Side-chain replacements in a nanobody designed against a DUF2442 domain-containing protein

The target was the DUF2442 domain-containing protein of Segatella maculosa.

Target sequence: MILNITNVEYLGDYSLLCLFNNGKKKKVKLTPLLSYPAFEELKDKRKFVQFGLDGTIFWSNSTTISPEYLFEHGVNEI

Starting nanobody, numbered sequentially along the chain: EVQLVESGGGQVETGGSLRLSCQASGSVSLIIIMAWFRQRPGKEREFVATIELPGGSTTYGSSVKGRFTISRDNAKSTVYLQMNSLKPEDTAVYYCEAVTIYSRSWGQGTQVTVSS

The predicted pose of the binder on its target:
Amino acid sequence: MILNITNVEYLGDYSLLCLFNNGKKKKVKLTPLLSYPAFEELKDKRKFVQFGLDGTIFWSNSTTISPEYLFEHGVNEI
Amino acid sequence: EVQLVESGGGQVETGGSLRLSCQASGSVSLIIIMAWFRQRPGKEREFVATIELPGGSTTYGSSVKGRFTISRDNAKSTVYLQMNSLKPEDTAVYYCEAVTIYSRSWGQGTQVTVSS
Repeated sequence: MILNITNVEYLGDYSLLCLFNNGKKKKVKLTPLLSYPAFEELKDKRKFVQFGLDGTIFWSNSTTISPEYLFEHGVNEI
Repeated sequence: EVQLVESGGGQVETGGSLRLSCQASGSVSLIIIMAWFRQRPGKEREFVATIELPGGSTTYGSSVKGRFTISRDNAKSTVYLQMNSLKPEDTAVYYCEAVTIYSRSWGQGTQVTVSS
């Protein structure tokens, strides 16, 4: 199965609640990614919260996060 | 759409306190972040404080940290800025901002004047 994100919710403090197409739901804290240049702009939470979803999570500055990263680094929620 | 109305501005002496309010209406359930900005005479608009409605995390500008506190009521439609130890440099028009996933909305501002 190709892993996709079907729903995402912002939980605060750079954390996302991700629902995957395999039925799993995971909370992922993205703070570690903020040290990369692609995420510098997203340190501003007013920009961070304005993400889109198209199988993966993306921002208007072309930054994306793969579903595999989110699944691997997430903590199970139920 | 979100509409914002600021209140609580006024004139106060140096060292005094004021509490600003920002009442949100309209699509308030979509709001993720509320923020305060200010514009001092002849200066660009500058960041003052944010509160994330999920989780309640707050962030402050360096010039106000320790003196100002952003907070919200339990209904999540009103945000406050408690301003203590006010200085003449805090004189500005204070603006409220609401951030949703798709938009940013601003109020019309409230004047704060700190006299020496």

All structures and outcomes described here were computed, and none was tested experimentally.

The first variant combined E52->Y in CDR2 with I101->S and R104->N in CDR3 and was predicted to be strongly damaging relative to the starting design, which remained the reference. E52 had formed a salt bridge with target K45 and hydrogen bonds to target Y10 and the D13 backbone. I101 had packed against target F51, and R104 had hydrogen-bonded to target Q50 and the R46 backbone. The variant could not be placed reliably, and no single replacement could be blamed.

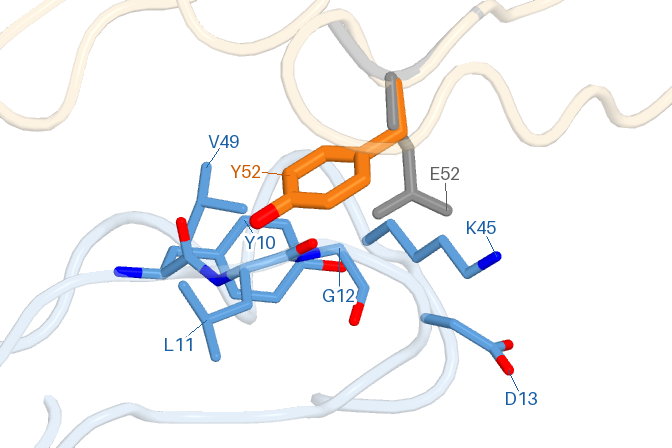
E52->Y overlaid on the reference pose near target Y10, D13 and K45, with the old side chain gray, the new one orange and target residues blue. The close-ups each come from a single predicted structure, whose polar contacts are dashed; the text follows the consensus of the predictions, so the two can differ.

E97->V, V99->I and Y102->S, all in CDR3, were together predicted to be severely damaging, leaving the binding mode uncertain. V99 had rested against target R46 and Q50, while Y102 only grazed the latter. Valine could not reproduce the salt bridge from E97 to target R46, a plausible cause of the decline.

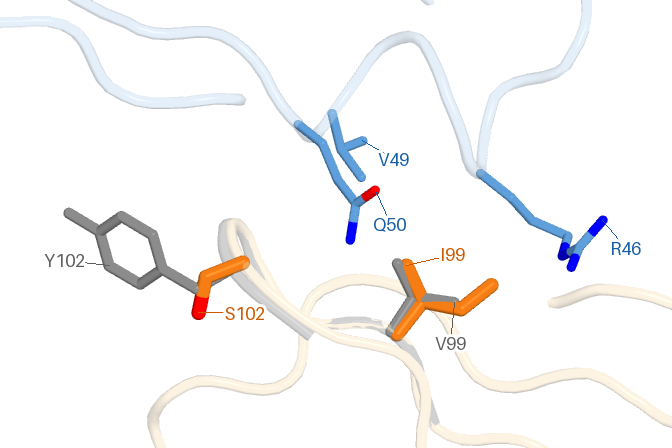
V99->I and Y102->S overlaid on the reference pose, with target R46, V49 and Q50.

T50->S in CDR2, with V99->I and I101->L, was predicted to be tolerated, with no gain to carry forward. Serine gave up the marginal contact of T50 with target R46. I99 packed as valine had, and L101 reached target Q50 as well as F51. This suggested that V99->I was not the main problem in the preceding variant.

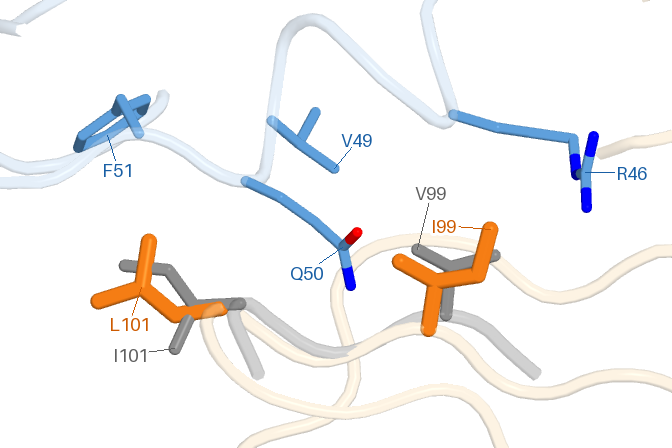
V99->I and I101->L beside target R46, V49, Q50 and F51.

The combination of T50->H, I101->L and S103->D in CDR3 was predicted to be advantageous and became the reference. Whereas T50 had only brushed target R46, the larger histidine packed against target K45. L101 again lay against target Q50 and F51, and D103 kept the backbone hydrogen bond from S103 to target Q50. Better filling of the space beside the lysine, or added negative charge near a basic surface, may have helped, but neither was isolated.

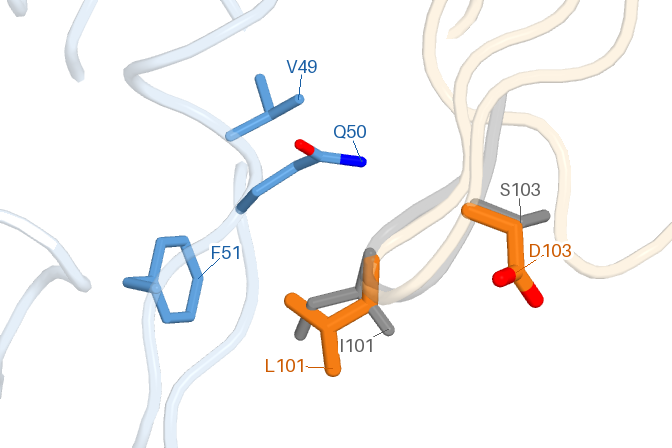
I101->L and S103->D with target V49, Q50 and F51.

T100->H in CDR3 was predicted to be damaging. The backbone hydrogen bond to target Q50 survived, but binder E97 no longer packed against target R46. The threonine side chain may therefore have mattered indirectly, by shaping the loop.

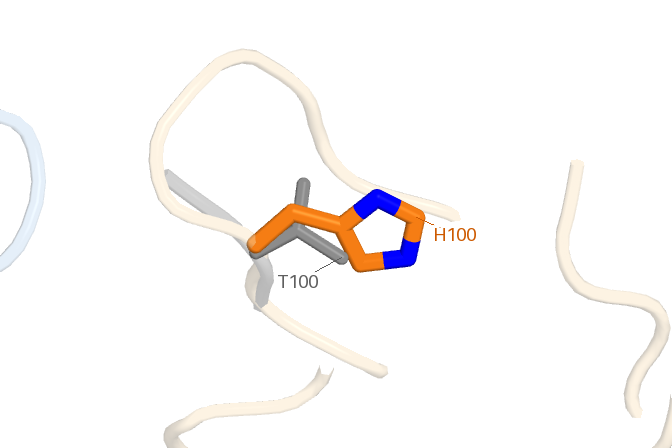
T100->H, with no target residue near enough to be drawn.

For G55->A in CDR2, the prediction was strongly damaging, and no reliable pose emerged. G55 had only skimmed target L11, so its contacts offered little explanation. Glycine permits backbone angles unfavorable to other residues, and this loop may have required them.

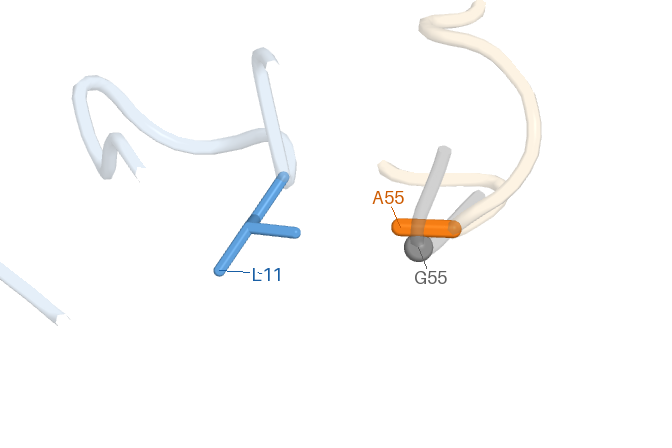
G55->A overlaid on the reference pose beside target L11.

A variant with I33->V in CDR1 and G55->R and S57->P in CDR2 was predicted to be highly damaging and had no well-defined placement. I33 had packed against target K45, R46 and V49, while G55 and S57 lay at the fringes of target L11 and K45, respectively. Losing the glycine might have sufficed, although the shorter valine and rigid proline could have contributed.

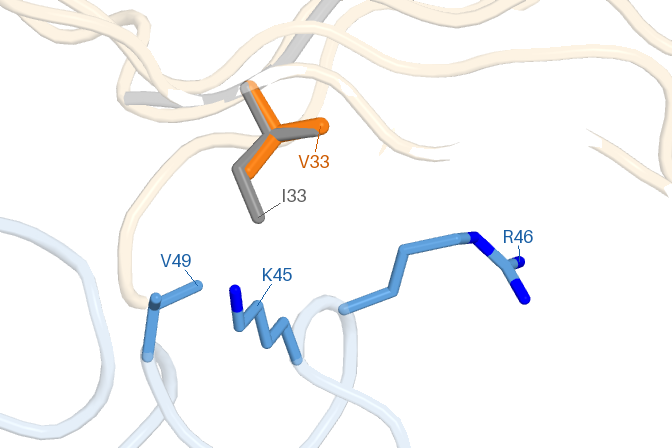
I33->V overlaid on the reference pose, with target K45, R46 and V49.

I32->F in CDR1, P54->L in CDR2 and E97->G were jointly predicted to be severely damaging. In the reference, I32 packed against target Y10 and V49, P54 against target L11, and E97 paired with target R46. The variant's pose was unresolved, so the effects of added bulk, a loosened loop and the missing charge could not be separated.

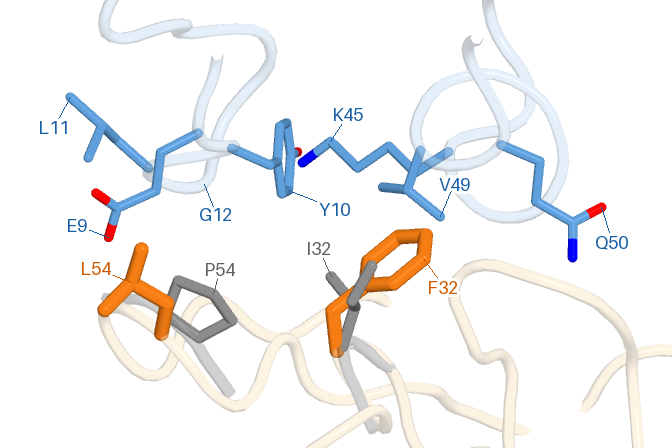
I32->F and P54->L overlaid on the reference pose near target Y10, L11 and V49.

G55->H alone was predicted to be strongly damaging, again without a dependable pose. Since both a small and a large side chain had fared badly at this position beside target L11, a need for glycine's backbone freedom seemed the simplest explanation.

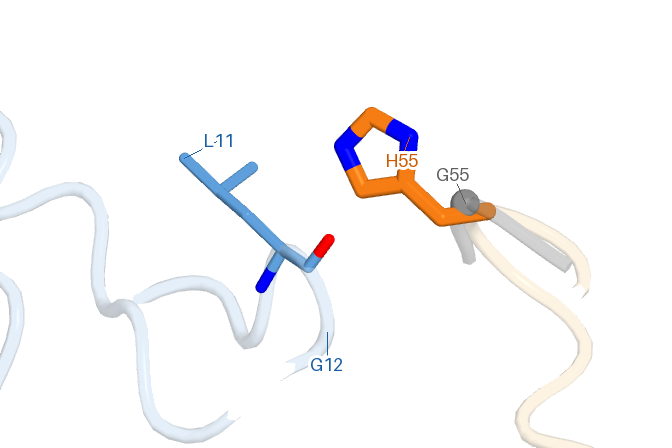
G55->H with target L11 and G12.

The single replacement L101->Y was predicted to be advantageous, and this variant became the reference. Leucine had packed against target Q50 and F51. Tyrosine gave up the packing on Q50 but kept F51, added packing against target Y10 and hydrogen-bonded to its backbone. A long aromatic side chain with a polar tip apparently suited a site offering both aromatic rings and an accessible strand backbone.

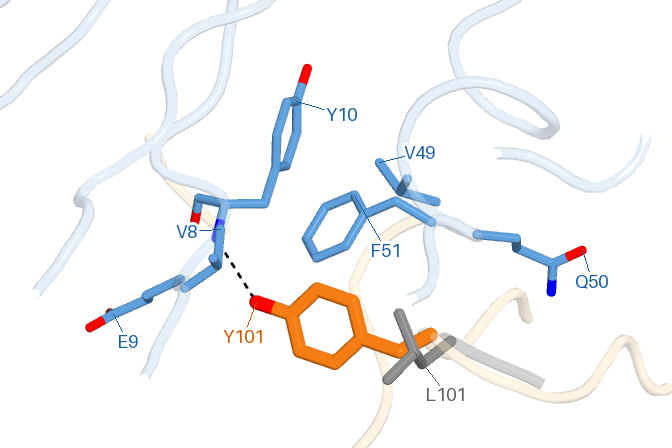
L101->Y among target Y10, Q50 and F51.

Introducing I32->Y, Y101->N and D103->N together was predicted to be damaging. Y32 retained the packing of isoleucine on target Y10 and V49, reached target F51 and hydrogen-bonded to the Y10 backbone. N101 bonded to the target F51 backbone but lost the tyrosine's contacts, while N103 kept the backbone bond to target Q50. Binder V99 also lost its packing on target R46. The new tyrosine seemingly did not compensate for the other changes.

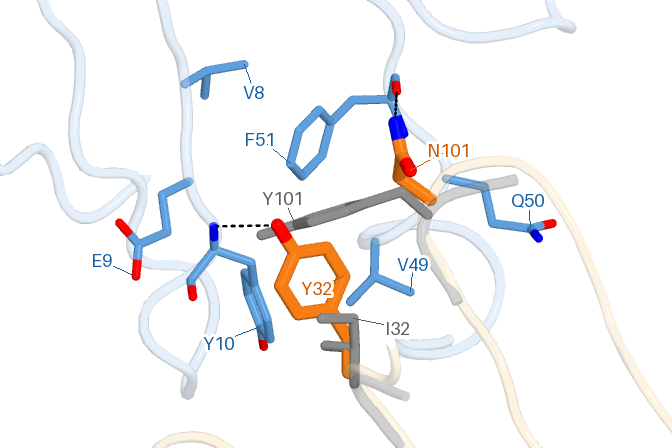
Y101->N and I32->Y with target Y10, V49 and F51.

E52->T, P54->I and E97->Y gave a strongly damaging prediction and no trustworthy placement. Besides replacing the proline that lay against target L11, this set removed the glutamates that paired with target K45 and R46, probably a costly loss against so basic a helix.

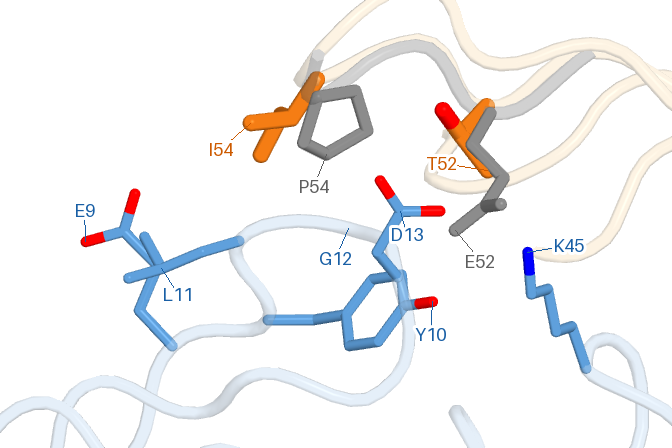
E52->T and P54->I overlaid on the reference pose near target Y10, L11, D13 and K45.

T100->V was predicted to be severely damaging, although it merely exchanged a hydroxyl for a methyl group. The backbone hydrogen bond to target Q50 gave way to a glancing contact. Binder R104 lost its hydrogen bonds to target R46 and Q50, and binder H50 its packing on target R46. As with histidine, the effects spread beyond position 100, suggesting that the threonine hydroxyl helped organize CDR3.

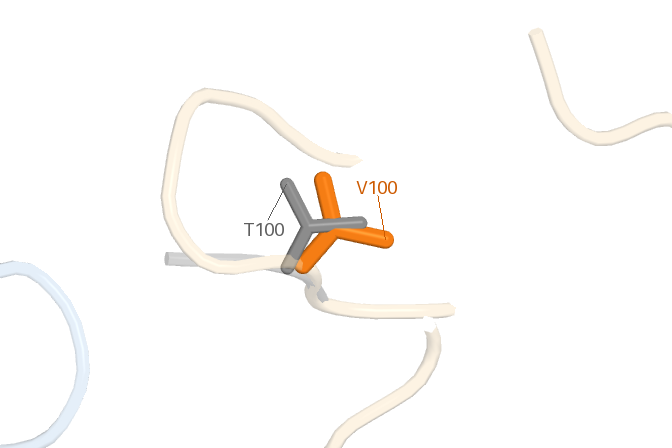
T100->V, shown without target residues because none lay close enough.

With I33->D, H50->Q and T59->D in CDR2, the outcome was predicted to be highly damaging. D59 turned a marginal contact with target K45 into a salt bridge, binder S57 hydrogen-bonded to the same lysine, and E52 gained packing on target G12. However, the new residues at binder positions 33 and 50 scarcely reached target K45 and R46, position 33 lost target V49, and I32 lost target Y10. Added charge pairing apparently could not replace close packing against the helix.

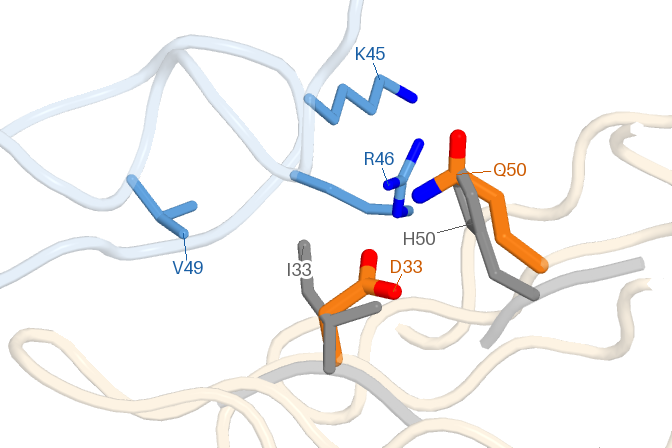
I33->D and H50->Q with target K45, R46 and V49.

The set H50->T, E97->Y and Y101->I was predicted to be strongly damaging, and its pose was uncertain. It returned positions 50 and 101 to their starting residues, removing the histidine against target K45 and R46 and the tyrosine against target Y10 and F51. Because the starting design had a defined pose with those residues, suspicion fell mainly on the loss of E97.

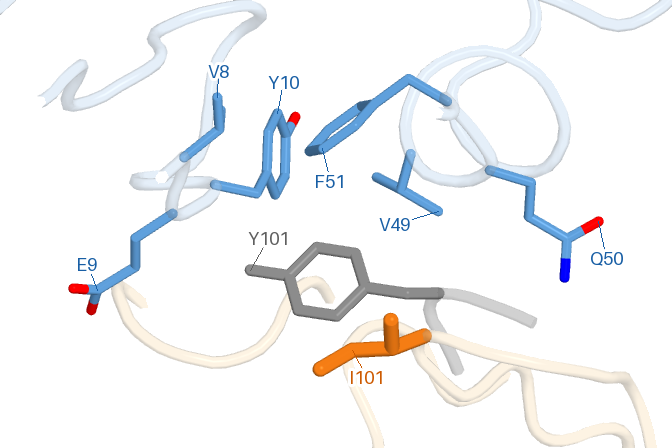
Y101->I overlaid on the reference pose near target Y10 and F51.

On its own, E52->F was predicted to be severely damaging, with no credible pose. Phenylalanine could supply neither the salt bridge to target K45 nor the side-chain hydrogen bonds around target Y10 and D13, and its ring may have crowded the site. This variant isolated the importance of position 52.

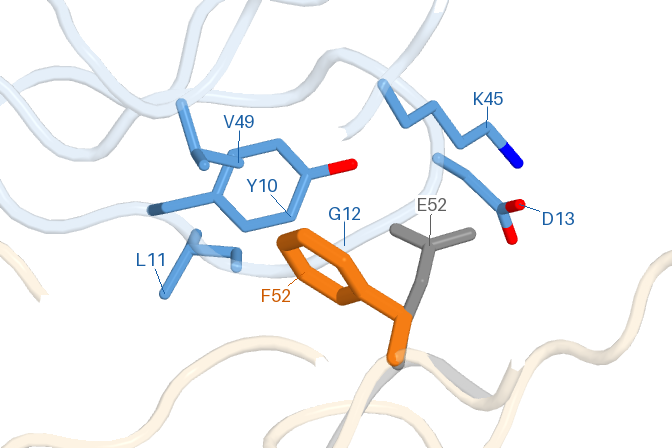
E52->F overlaid on the reference pose, with target Y10, D13 and K45.

E52->R, Y102->F and D103->S were collectively predicted to be highly damaging and left the placement unresolved. Y102 had only grazed target Q50, and serine at 103 had earlier supported the same backbone bond to it as aspartate. The charge reversal was thus the likeliest cause: although E52 sat near the like-charged target D13, its pairing with target K45 appeared to matter more.

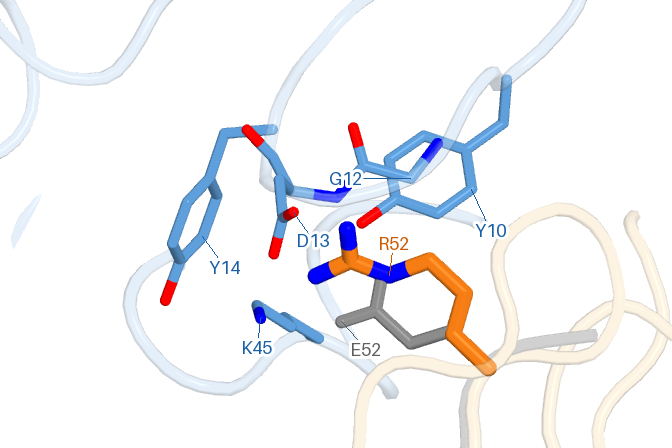
E52->R overlaid on the reference pose near target Y10, D13 and K45.

R104->K was predicted to be tolerated, and the reference was unchanged. Lysine lost the hydrogen bonds from arginine to target Q50 and the R46 backbone, while keeping a positive charge near target R46. Those bonds therefore seemed to contribute little.

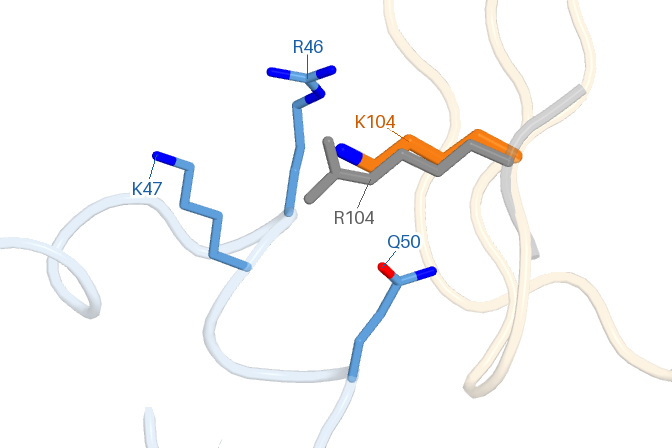
R104->K beside target R46, K47 and Q50.

For T59->W, E97->D and T100->I, the prediction was strongly damaging, and the variant could not be positioned with confidence. It put a bulky ring where T59 had just touched target K45, shortened the acid that paired with target R46, and removed the hydroxyl at 100. The last change echoed T100->V, so the result did not establish whether aspartate could serve at 97.

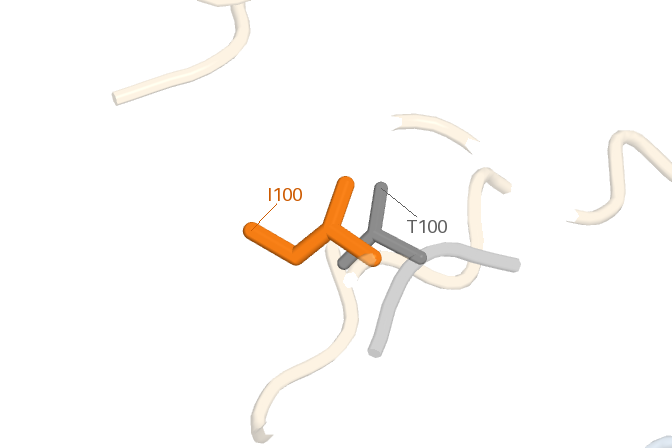
T100->I, with no target residue within drawing distance.

The best design overall carried T50->H, I101->Y and S103->D. It had a confidently modelled interface and was predicted to be a large improvement on the start.

Final sequence: EVQLVESGGGQVETGGSLRLSCQASGSVSLIIIMAWFRQRPGKEREFVAHIELPGGSTTYGSSVKGRFTISRDNAKSTVYLQMNSLKPEDTAVYYCEAVTYYDRSWGQGTQVTVSS

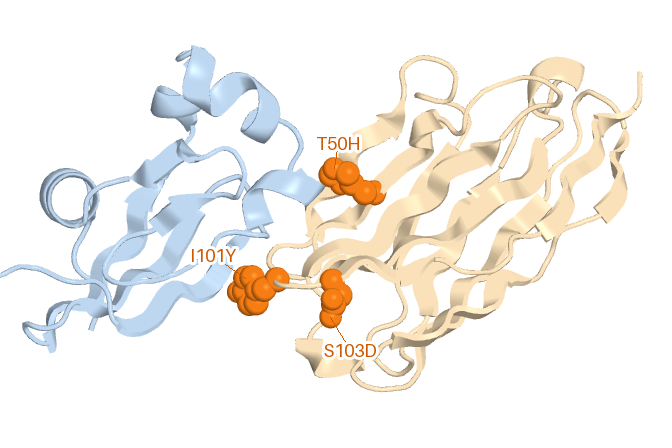
The final complex, with the target pale blue, the nanobody pale orange and side chains differing from the start as orange spheres.

Overall, the predictions favored a binder that met the target's basic helix with both acids and close packing. E52 paired with target K45 and hydrogen-bonded to the neighboring strand and loop, and E97 paired with target R46, although E97 was never replaced alone. I33, H50, V99 and framework F37 packed against this helix, while I32 and P54 covered target Y10, V49 and L11. At position 101, the predictions favored tyrosine, which spanned target Y10 and F51 and bonded to the strand backbone. The backbones of T100 and D103 engaged target Q50.

The predictions also favored keeping G55 and T100, probably for loop shape. They argued against aromatic or basic residues at 52, removing the glutamate at 97, and trading helix packing for extra charge. Isoleucine at 99 and lysine at 104 were predicted to be tolerated but offered no evident gain.